User: The target is the gliding motility lipoprotein GldH from Bacteroidales: MTILRTPTFIAAVSILLSLTGCNEHVIYHSYRHVPEQGWNSRDTFTFDIDTVRTAATYQFALGLRSTDSYPYTVIWLAVEREFSHPDTLHRDTVKCQLMDSVTHRMGKGIYMYQYDVPLSPMTLHRRQTGQVRIIHLMQREVLPGIHDVGVLISR
The starting design is a 63-residue minibinder: MPFLSDDESDALLEALLDAMEKNGLISPEDRSEVKEAWETMEEENREIALFALISFLIRSVSQ

In silico complex, binder last:
């Protein structure tokens, strides 16, 4: 076993280590459409995450697009984030404030409103694959007024 | 645009590290440090890193 380091190798390792600097990258950004009939409480939106290419702490956010027919000011969601290699499971109950009284809609048209809801970050490793799964926890079985549900993952 | 898949890049890295370690150019500790950097490295920089390691090996063997 050799512990000797040459100046050339030290320079090469230093260059490699400087290349580990992180730039902000979006690695996943997708939306699923809610059927016009509404979002059934038994329906899970599943987002299959592409294989992780860089080990890092990732920022997670949910995206919601509501219409002006959404009847509540909040939505409660259950969110599961499950990854493998190594196995990790994170479960959250999330409250999303959707309506602001100062932005109350006017007129007869249907307007869509975008909401981004940050989740806790997760450290992911290279080659991990996984899913984000989302259900609503409102007491109404078929929830109207949500047009799209999405997930954003970035670092 | 990358010329190598992630699998191809990983395999080349392992082959380069094997060659360097067997020739006494790096220690097992050095190898571990390179592997850790590889895991956190930006995807677009991996081919640059491989070129640097290839250049190091060629120069070290050619002396």
């Amino acid at each position: 076993m050799t512990i000797l380091r040459t100046p050339t190798f030290i320079a090469a390792v230093s260059i490699l280590l400087s290349l580990t600097g992180c730039n902000e990258h979006v690695i996943y950004h997708s939306y699923r459409h809610v059927p016009e009939q509404g979002w059934n409480s038994r329906d899970t939106f599943t987002f299959d995450i592409d294989t992780v290419r860089t080990a890092a702490t990732y920022q997670f956010a949910l995206g919601l697009r509501s219409t002006d027919s959404y009847p509540y000011t909040v939505i409660w969601l259950a969110v599961e984030r499950e990854f493998s290699h190594p196995d990790t499971l994170h479960r959250d109950t999330v409250k999303c404030q959707l309506m602001d009284s100062v932005t109350h809609r006017m007129g007869k048209g249907i307007y869509m409103y975008q909401y981004d809801v940050p989740l806790s970050p997760m450290t992911l490793h290279r080659r991990q694959t996984g899913q984000v799964r989302i259900i609503h926890l409102m007491q109404r079985e078929v929830l109207p007024g949500i047009h799209d549900v999405g997930v954003l993952i970035s670092r | 645009m990358p010329f190598l898949s992630d699998d191809e890049s990983d395999a080349l890295l392992e082959a380069l590290l094997d060659a360097m370690e067997k020739n006494g150019l790096i220690s097992p500790e050095d190898r571990s440090e390179v592997k850790e950097a590889w895991e956190t490295m930006e995807e677009e920089n991996r081919e640059i890193a491989l070129f640097a390691l290839i250049s190091f090996l060629i120069r070290s063997v050619s002396q």

Where does it sit?

Expert: It lies along the target's largely hydrophobic N-terminal helix, around F9 to L19, and reaches a polar patch that includes the target's H25, R53, T54, R126, R127 and R155. All structures and outcomes here are a model's predictions, plausible but untested by experiment.

User: What happens with D30->E, A37->L and E42->D in the binder?

Expert: The ranking barely moves, so the start remains the running best. In helix 2, L37 reaches target V13 and L17, but E30 lacks D30's salt bridge to target R5. The shorter loop residue D42 gives up hydrogen bonds to target N23 and H25 and a salt bridge to R155. Gains and losses may cancel.

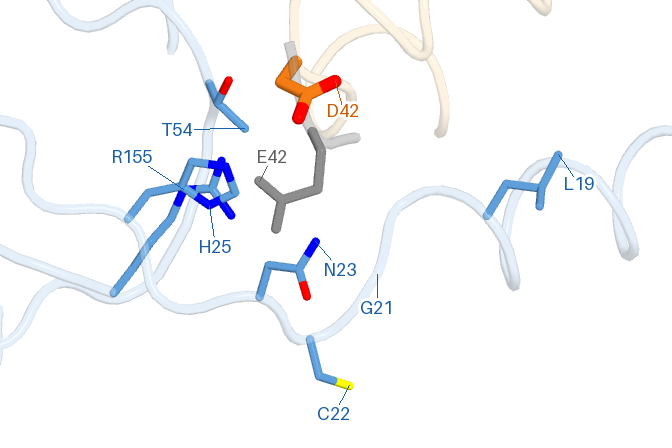
E42->D near target N23, H25 and R155, with the old side chain gray, the new one orange and target residues blue. Dashes in these pictures mark polar contacts in a single prediction; a bond that most other predictions lack is treated as absent in the text.

User: And D7->W, D10->R and E42->N?

Expert: This ranks worse, and the model cannot place it reliably. The original acids pair with target R127, R126 and R155, so removing them and putting an arginine among arginines plausibly spoils the charge match.

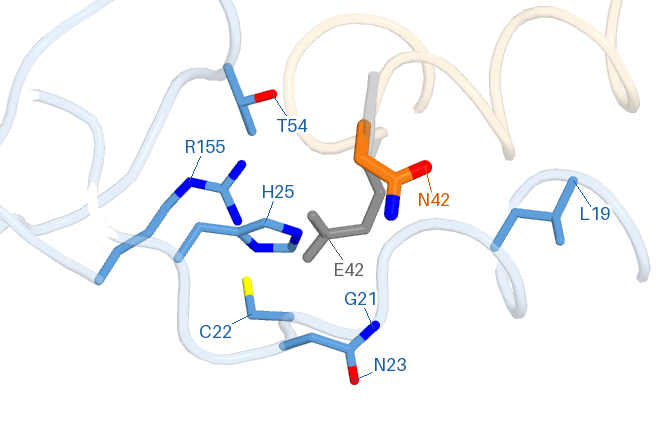
E42->N, overlaid on the earlier pose, near target N23, H25 and R155.

User: What about E33->I alone?

Expert: Predicted affinity is essentially unchanged, and E33 stays. Isoleucine trades a salt bridge from helix 2 to target R5 for a graze of V13, suggesting that this bridge matters little.

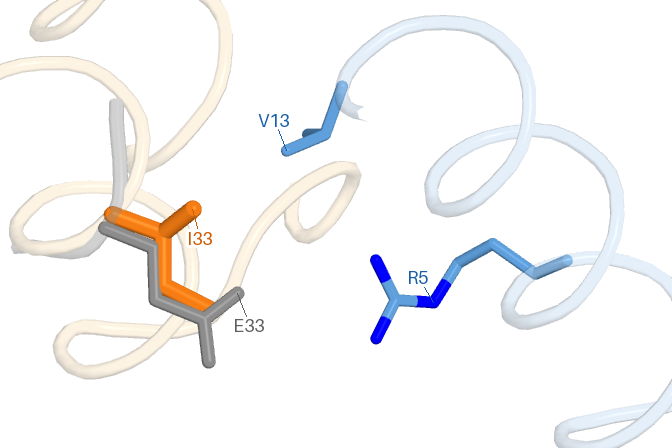
E33->I with target R5 and V13.

User: How do I26->Y, N45->L and R46->D fare?

Expert: Predicted affinity is lower, and the binding position is uncertain. Originally, I26 rests on target F9, while N45 and R46 in helix 3 hydrogen-bond to the backbone of target L19 and R53. Neither leucine nor aspartate can donate those side-chain bonds, which may contribute.

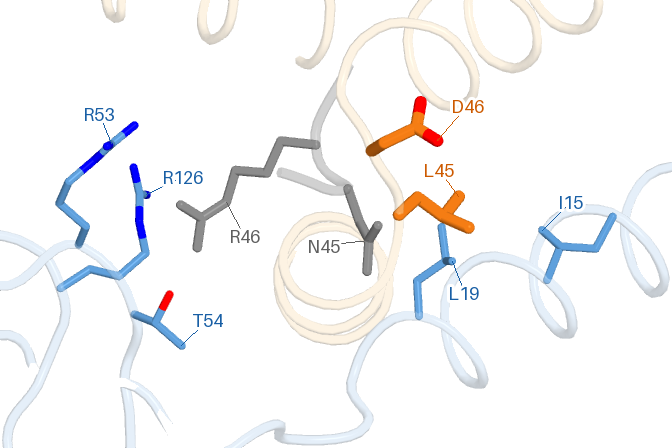
R46->D and N45->L, overlaid on the earlier pose, near target L19, R53 and R126.

User: What does a step with D30->E, A37->L and F56->L give?

Expert: It ranks far better and becomes the running best. The longer E30 hydrogen-bonds to target T6, and L37 covers target V13, L16 and L17, where alanine hardly reaches the helix. In helix 3, position 56 moves from target T8 and F9 to T8, A11, A12 and I15. The first step shares the substitutions at 30 and 37, so adding L56, keeping E42, or both may make the difference.

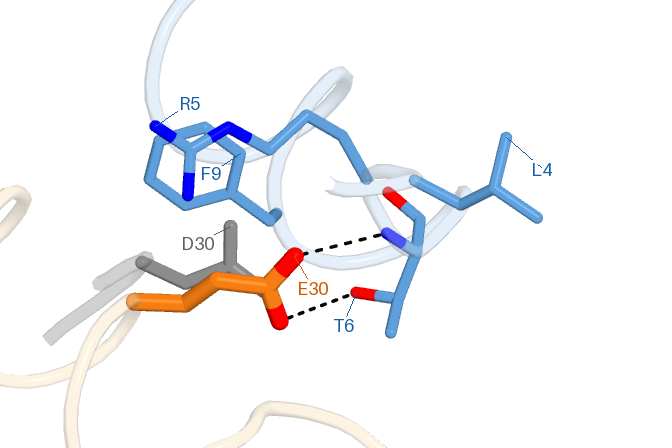
D30->E beside target R5, T6 and F9.

User: And M41->V?

Expert: Predicted affinity is higher, and V41 is carried forward. This loop position still touches target L16 and L19, though its backbone hydrogen bond to T54 goes. Binder W38 now meets target L16 and binder E42 meets target G21, so the compact side chain may let the loop settle closer.

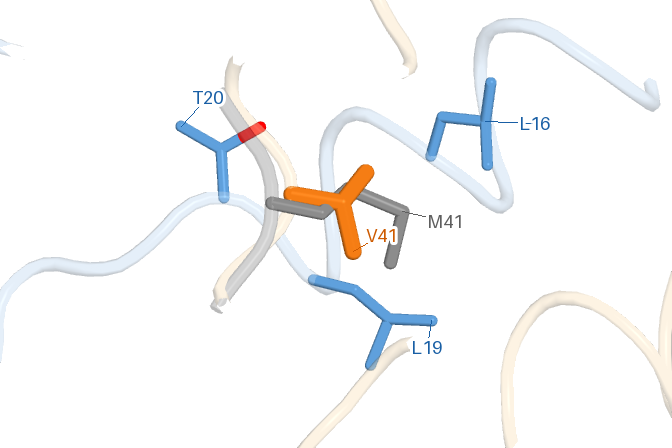
M41->V with target L16, L19 and T20.

User: How about D7->E, E29->K and E30->D?

Expert: That ranks worse. In helix 1, E7 loses the salt bridge to target R127 despite keeping its charge. D30 bridges to target R5 but drops the hydrogen bonds to T6, and position 29 has no lasting contact either way. Side-chain length may matter as well as charge.

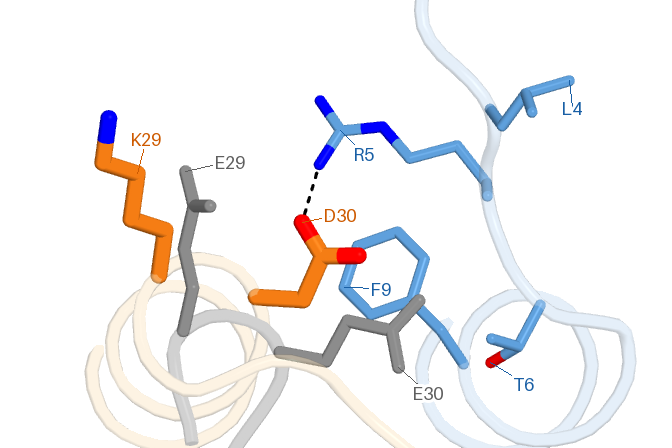
E30->D and E29->K near target R5, T6 and F9.

User: What comes of V34->L, N45->I and R46->S?

Expert: Predicted affinity is far lower, with no dependable placement. V34 in the running best sits against target F9, where leucine might crowd it. The other substitutions remove the side chains that bond to the backbone of target L19 and R53. Their separate effects are unknown.

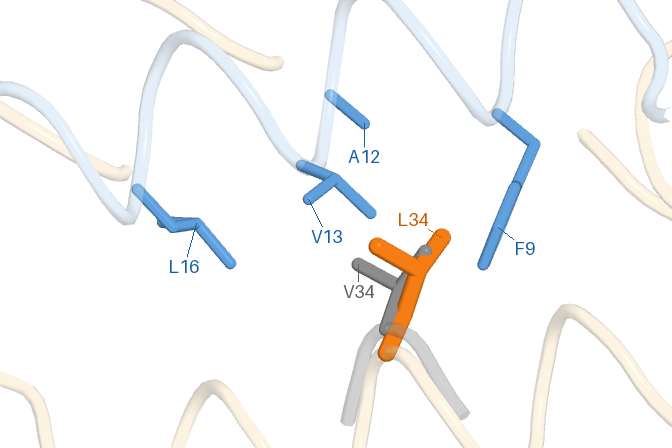
V34->L among target F9, A12, V13 and L16.

User: And D10->N, E44->D and L53->M?

Expert: The design ranks far worse, and its pose is unresolved. Beforehand, E44 only brushes target H25 and L53 touches target A12, while D10 forms salt bridges with target R126 and R127. Neutralizing D10 is therefore a reasonable suspect, though it is not isolated.

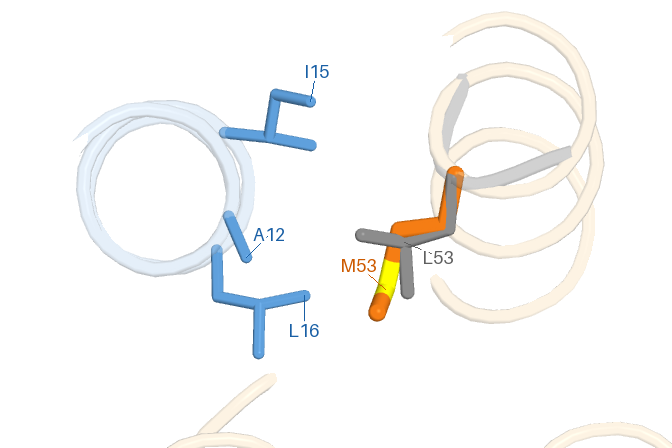
L53->M, overlaid on the earlier pose, near target A12, I15 and L16.

User: What do E30->M, E33->K and L37->M do?

Expert: They lower predicted affinity. M37 keeps leucine's partners, but M30 cannot reproduce glutamate's hydrogen bonds to target T6, and K33 forfeits the salt bridge to target R5. Since that bridge seems dispensable earlier, the loss at T6 may matter more.

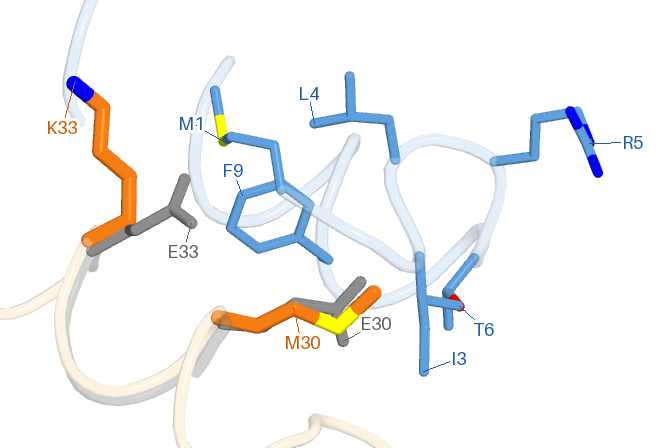
E30->M and E33->K near target R5, T6 and F9.

User: And M20->F?

Expert: It ranks about level, so M20 stays. Both side chains reach from helix 1 to target T8, and the ring finds no new partner.

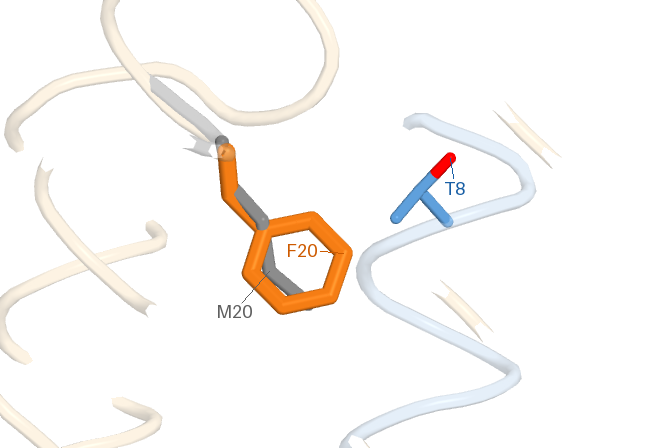
M20->F beside target T8.

User: What about D6->Y, D7->L and R46->D?

Expert: Predicted affinity is far lower, and no trustworthy pose emerges. The salt bridges from D6 and D7 to target R53 and R127 are no longer possible. An acid at 46 might seem suited to the nearby arginines, but it cannot replace R46's hydrogen bond to the target backbone.

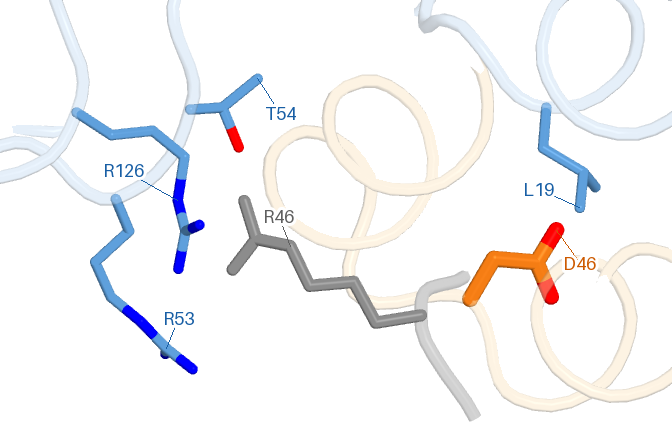
R46->D, overlaid on the earlier pose, near target R53, T54 and R126.

User: How does D6->T do by itself?

Expert: It ranks worse. Threonine loses the salt bridge to target R53 and only skims R126 and R127. Binder E43 also loses its bonds to target T54 and R155, so D6 appears to steady the wider polar network.

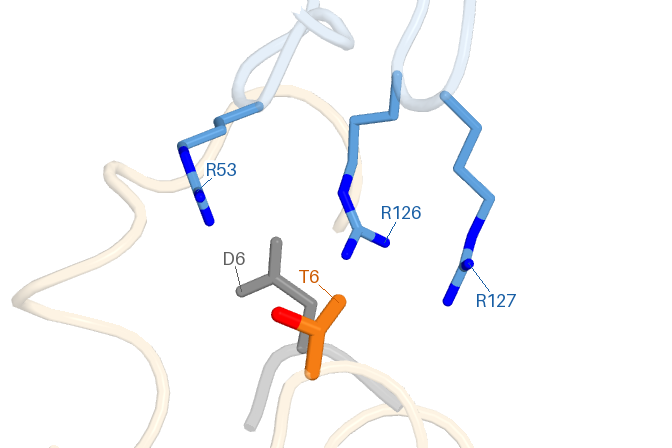
D6->T with target R53, R126 and R127.

User: And V34->I, L37->A and A52->Q?

Expert: Predicted affinity is lower. I34 adds target A12 to its contact with F9, and Q52 touches target I15 just as alanine does. A37, however, keeps target L16 while releasing V13 and L17, and this thinner hydrophobic cover is a likely cost.

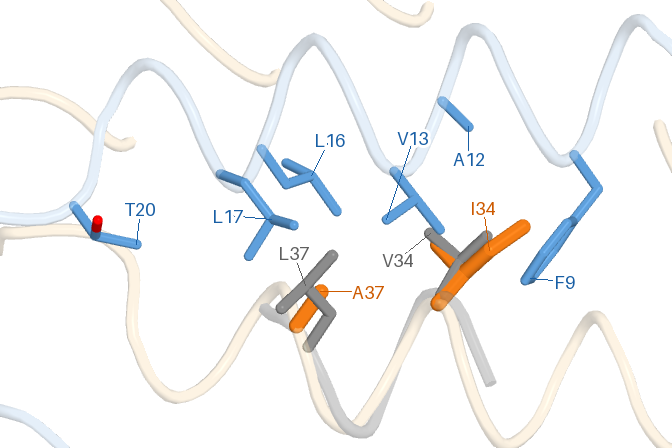
V34->I and L37->A along target F9, V13, L16 and L17.

User: What follows from L37->I, E39->D and E42->D?

Expert: This step ranks far better and gives a new running best. I37 retains target V13, L16 and L17, and D39 retains the salt bridge to target R126 and backbone bond to A55. D42 keeps its links to target L19, G21, C22 and R155 while settling against T20 and H25. Binder V41 and E44 gain hydrogen bonds to target T54 and N23. The loop seems to fit more snugly, but no single substitution earns the credit. D42 loses contacts in the first step, so its fit probably depends on its neighbors.

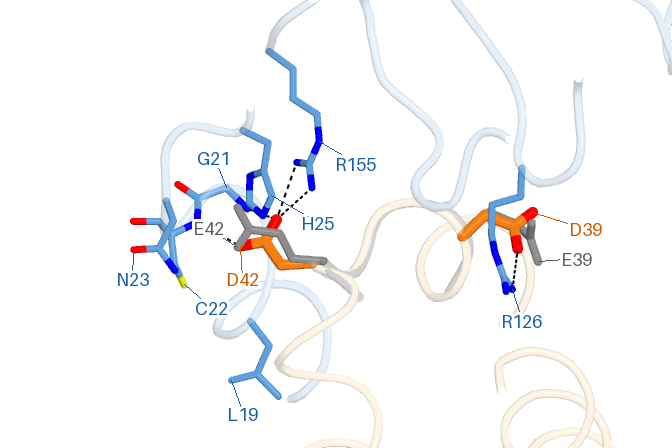
E42->D and E39->D near target G21, C22, H25, R126 and R155.

User: And E43->W?

Expert: It ranks worse. At the start of helix 3, tryptophan still lies against target R53 and bonds to T54 through its backbone, but loses the salt bridge to R155. The new bonds from binder V41 and E44 vanish too, suggesting that bulk cannot replace the acid.

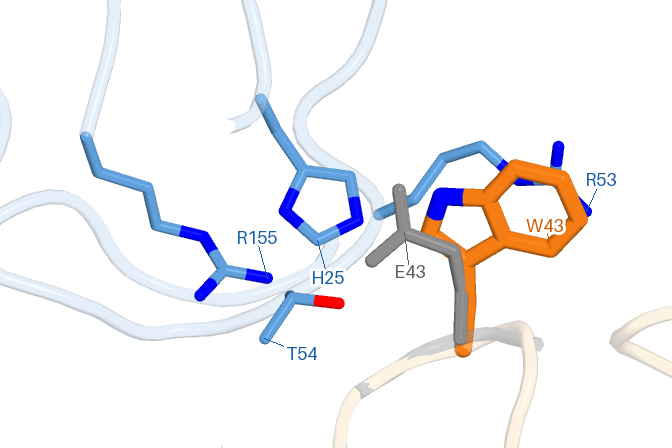
W43 replacing E43 among target H25, R53, T54 and R155.

User: How do D6->M, D7->T and I37->L compare?

Expert: Predicted affinity is far lower. L37 touches the same residues as isoleucine. M6 spreads across target T51, R53, R126 and R127, yet neither it nor T7 can form a salt bridge, and binder D39 loses its bridge to target R126. Nonpolar contact seems a poor exchange for charge pairing here.

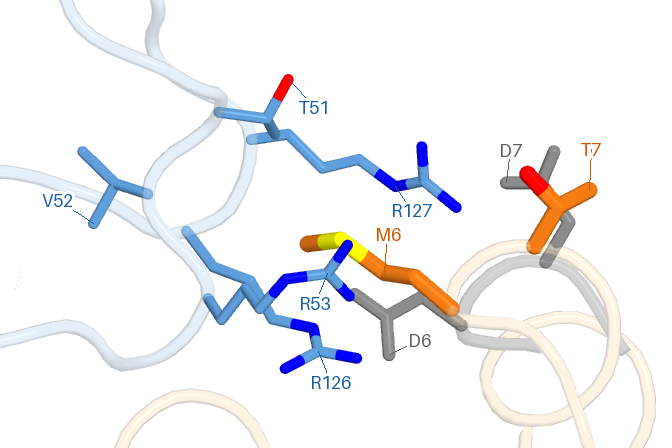
D6->M and D7->T near target R53, R126 and R127.

User: What about R46->Q, I48->L and L53->F?

Expert: The result ranks far worse. In helix 3, L48 reaches target L19, and F53 extends from target A12 to I15 and L16. Q46 bonds to target R126 but abandons R53 and T54, while binder I37 and V41 lose target L17 and L19. Lost anchoring, crowding by the larger ring, or both could be responsible.

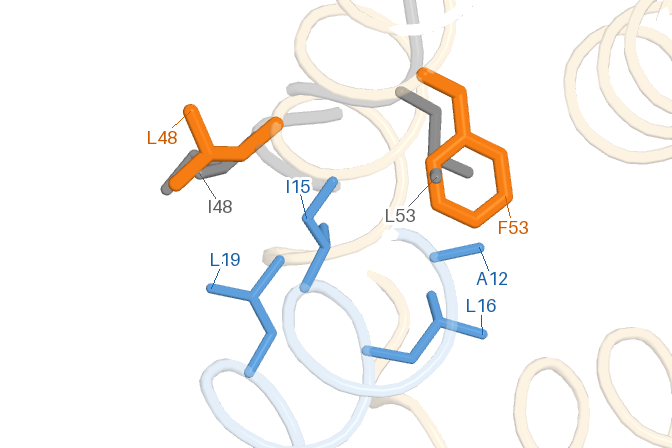
L53->F and I48->L along target A12, I15, L16 and L19.

User: Which design is best overall, and what does this target want?

Expert: The best carries D30->E, A37->I, E39->D, M41->V, E42->D and F56->L. It ranks far better than the start and has a confidently predicted interface: MPFLSDDESDALLEALLDAMEKNGLISPEERSEVKEIWDTVDEENREIALFALISLLIRSVSQ

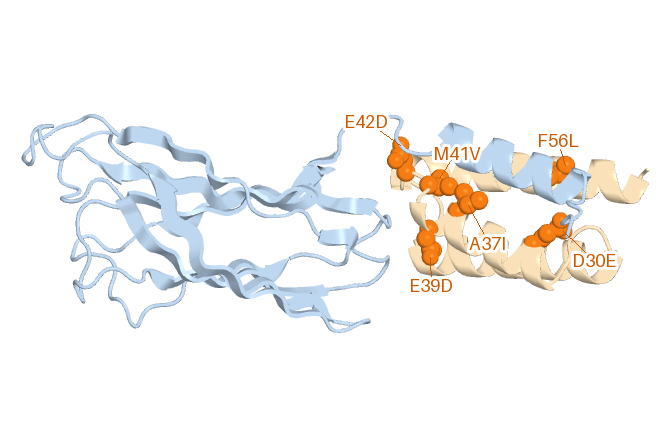
The final complex, with the target pale blue, the binder pale orange and side chains that differ from the start as orange spheres.

Along the target's hydrophobic helix, the predictions favor moderately sized aliphatic side chains on the binder: isoleucine or leucine at 37, valine at 41 and leucine at 56. At the helix's near end, they favor E30 hydrogen-bonding to target T6. Binder positions 20 and 33 look more tolerant.

Facing the target's arginines, they favor binder acids: D6 for R53, D7 and D10 for R127, D10 and D39 for R126, and D42 and E43 for R155. Binder N45 and R46 supply hydrogen bonds to the target backbone. Every variant replacing them ranks worse, although always alongside other substitutions.

The predictions argue against removing those acids, with the most direct evidence at 6 and 43. More tentatively, they argue against shrinking 37 to alanine or replacing R46 merely because it sits near other positive charges.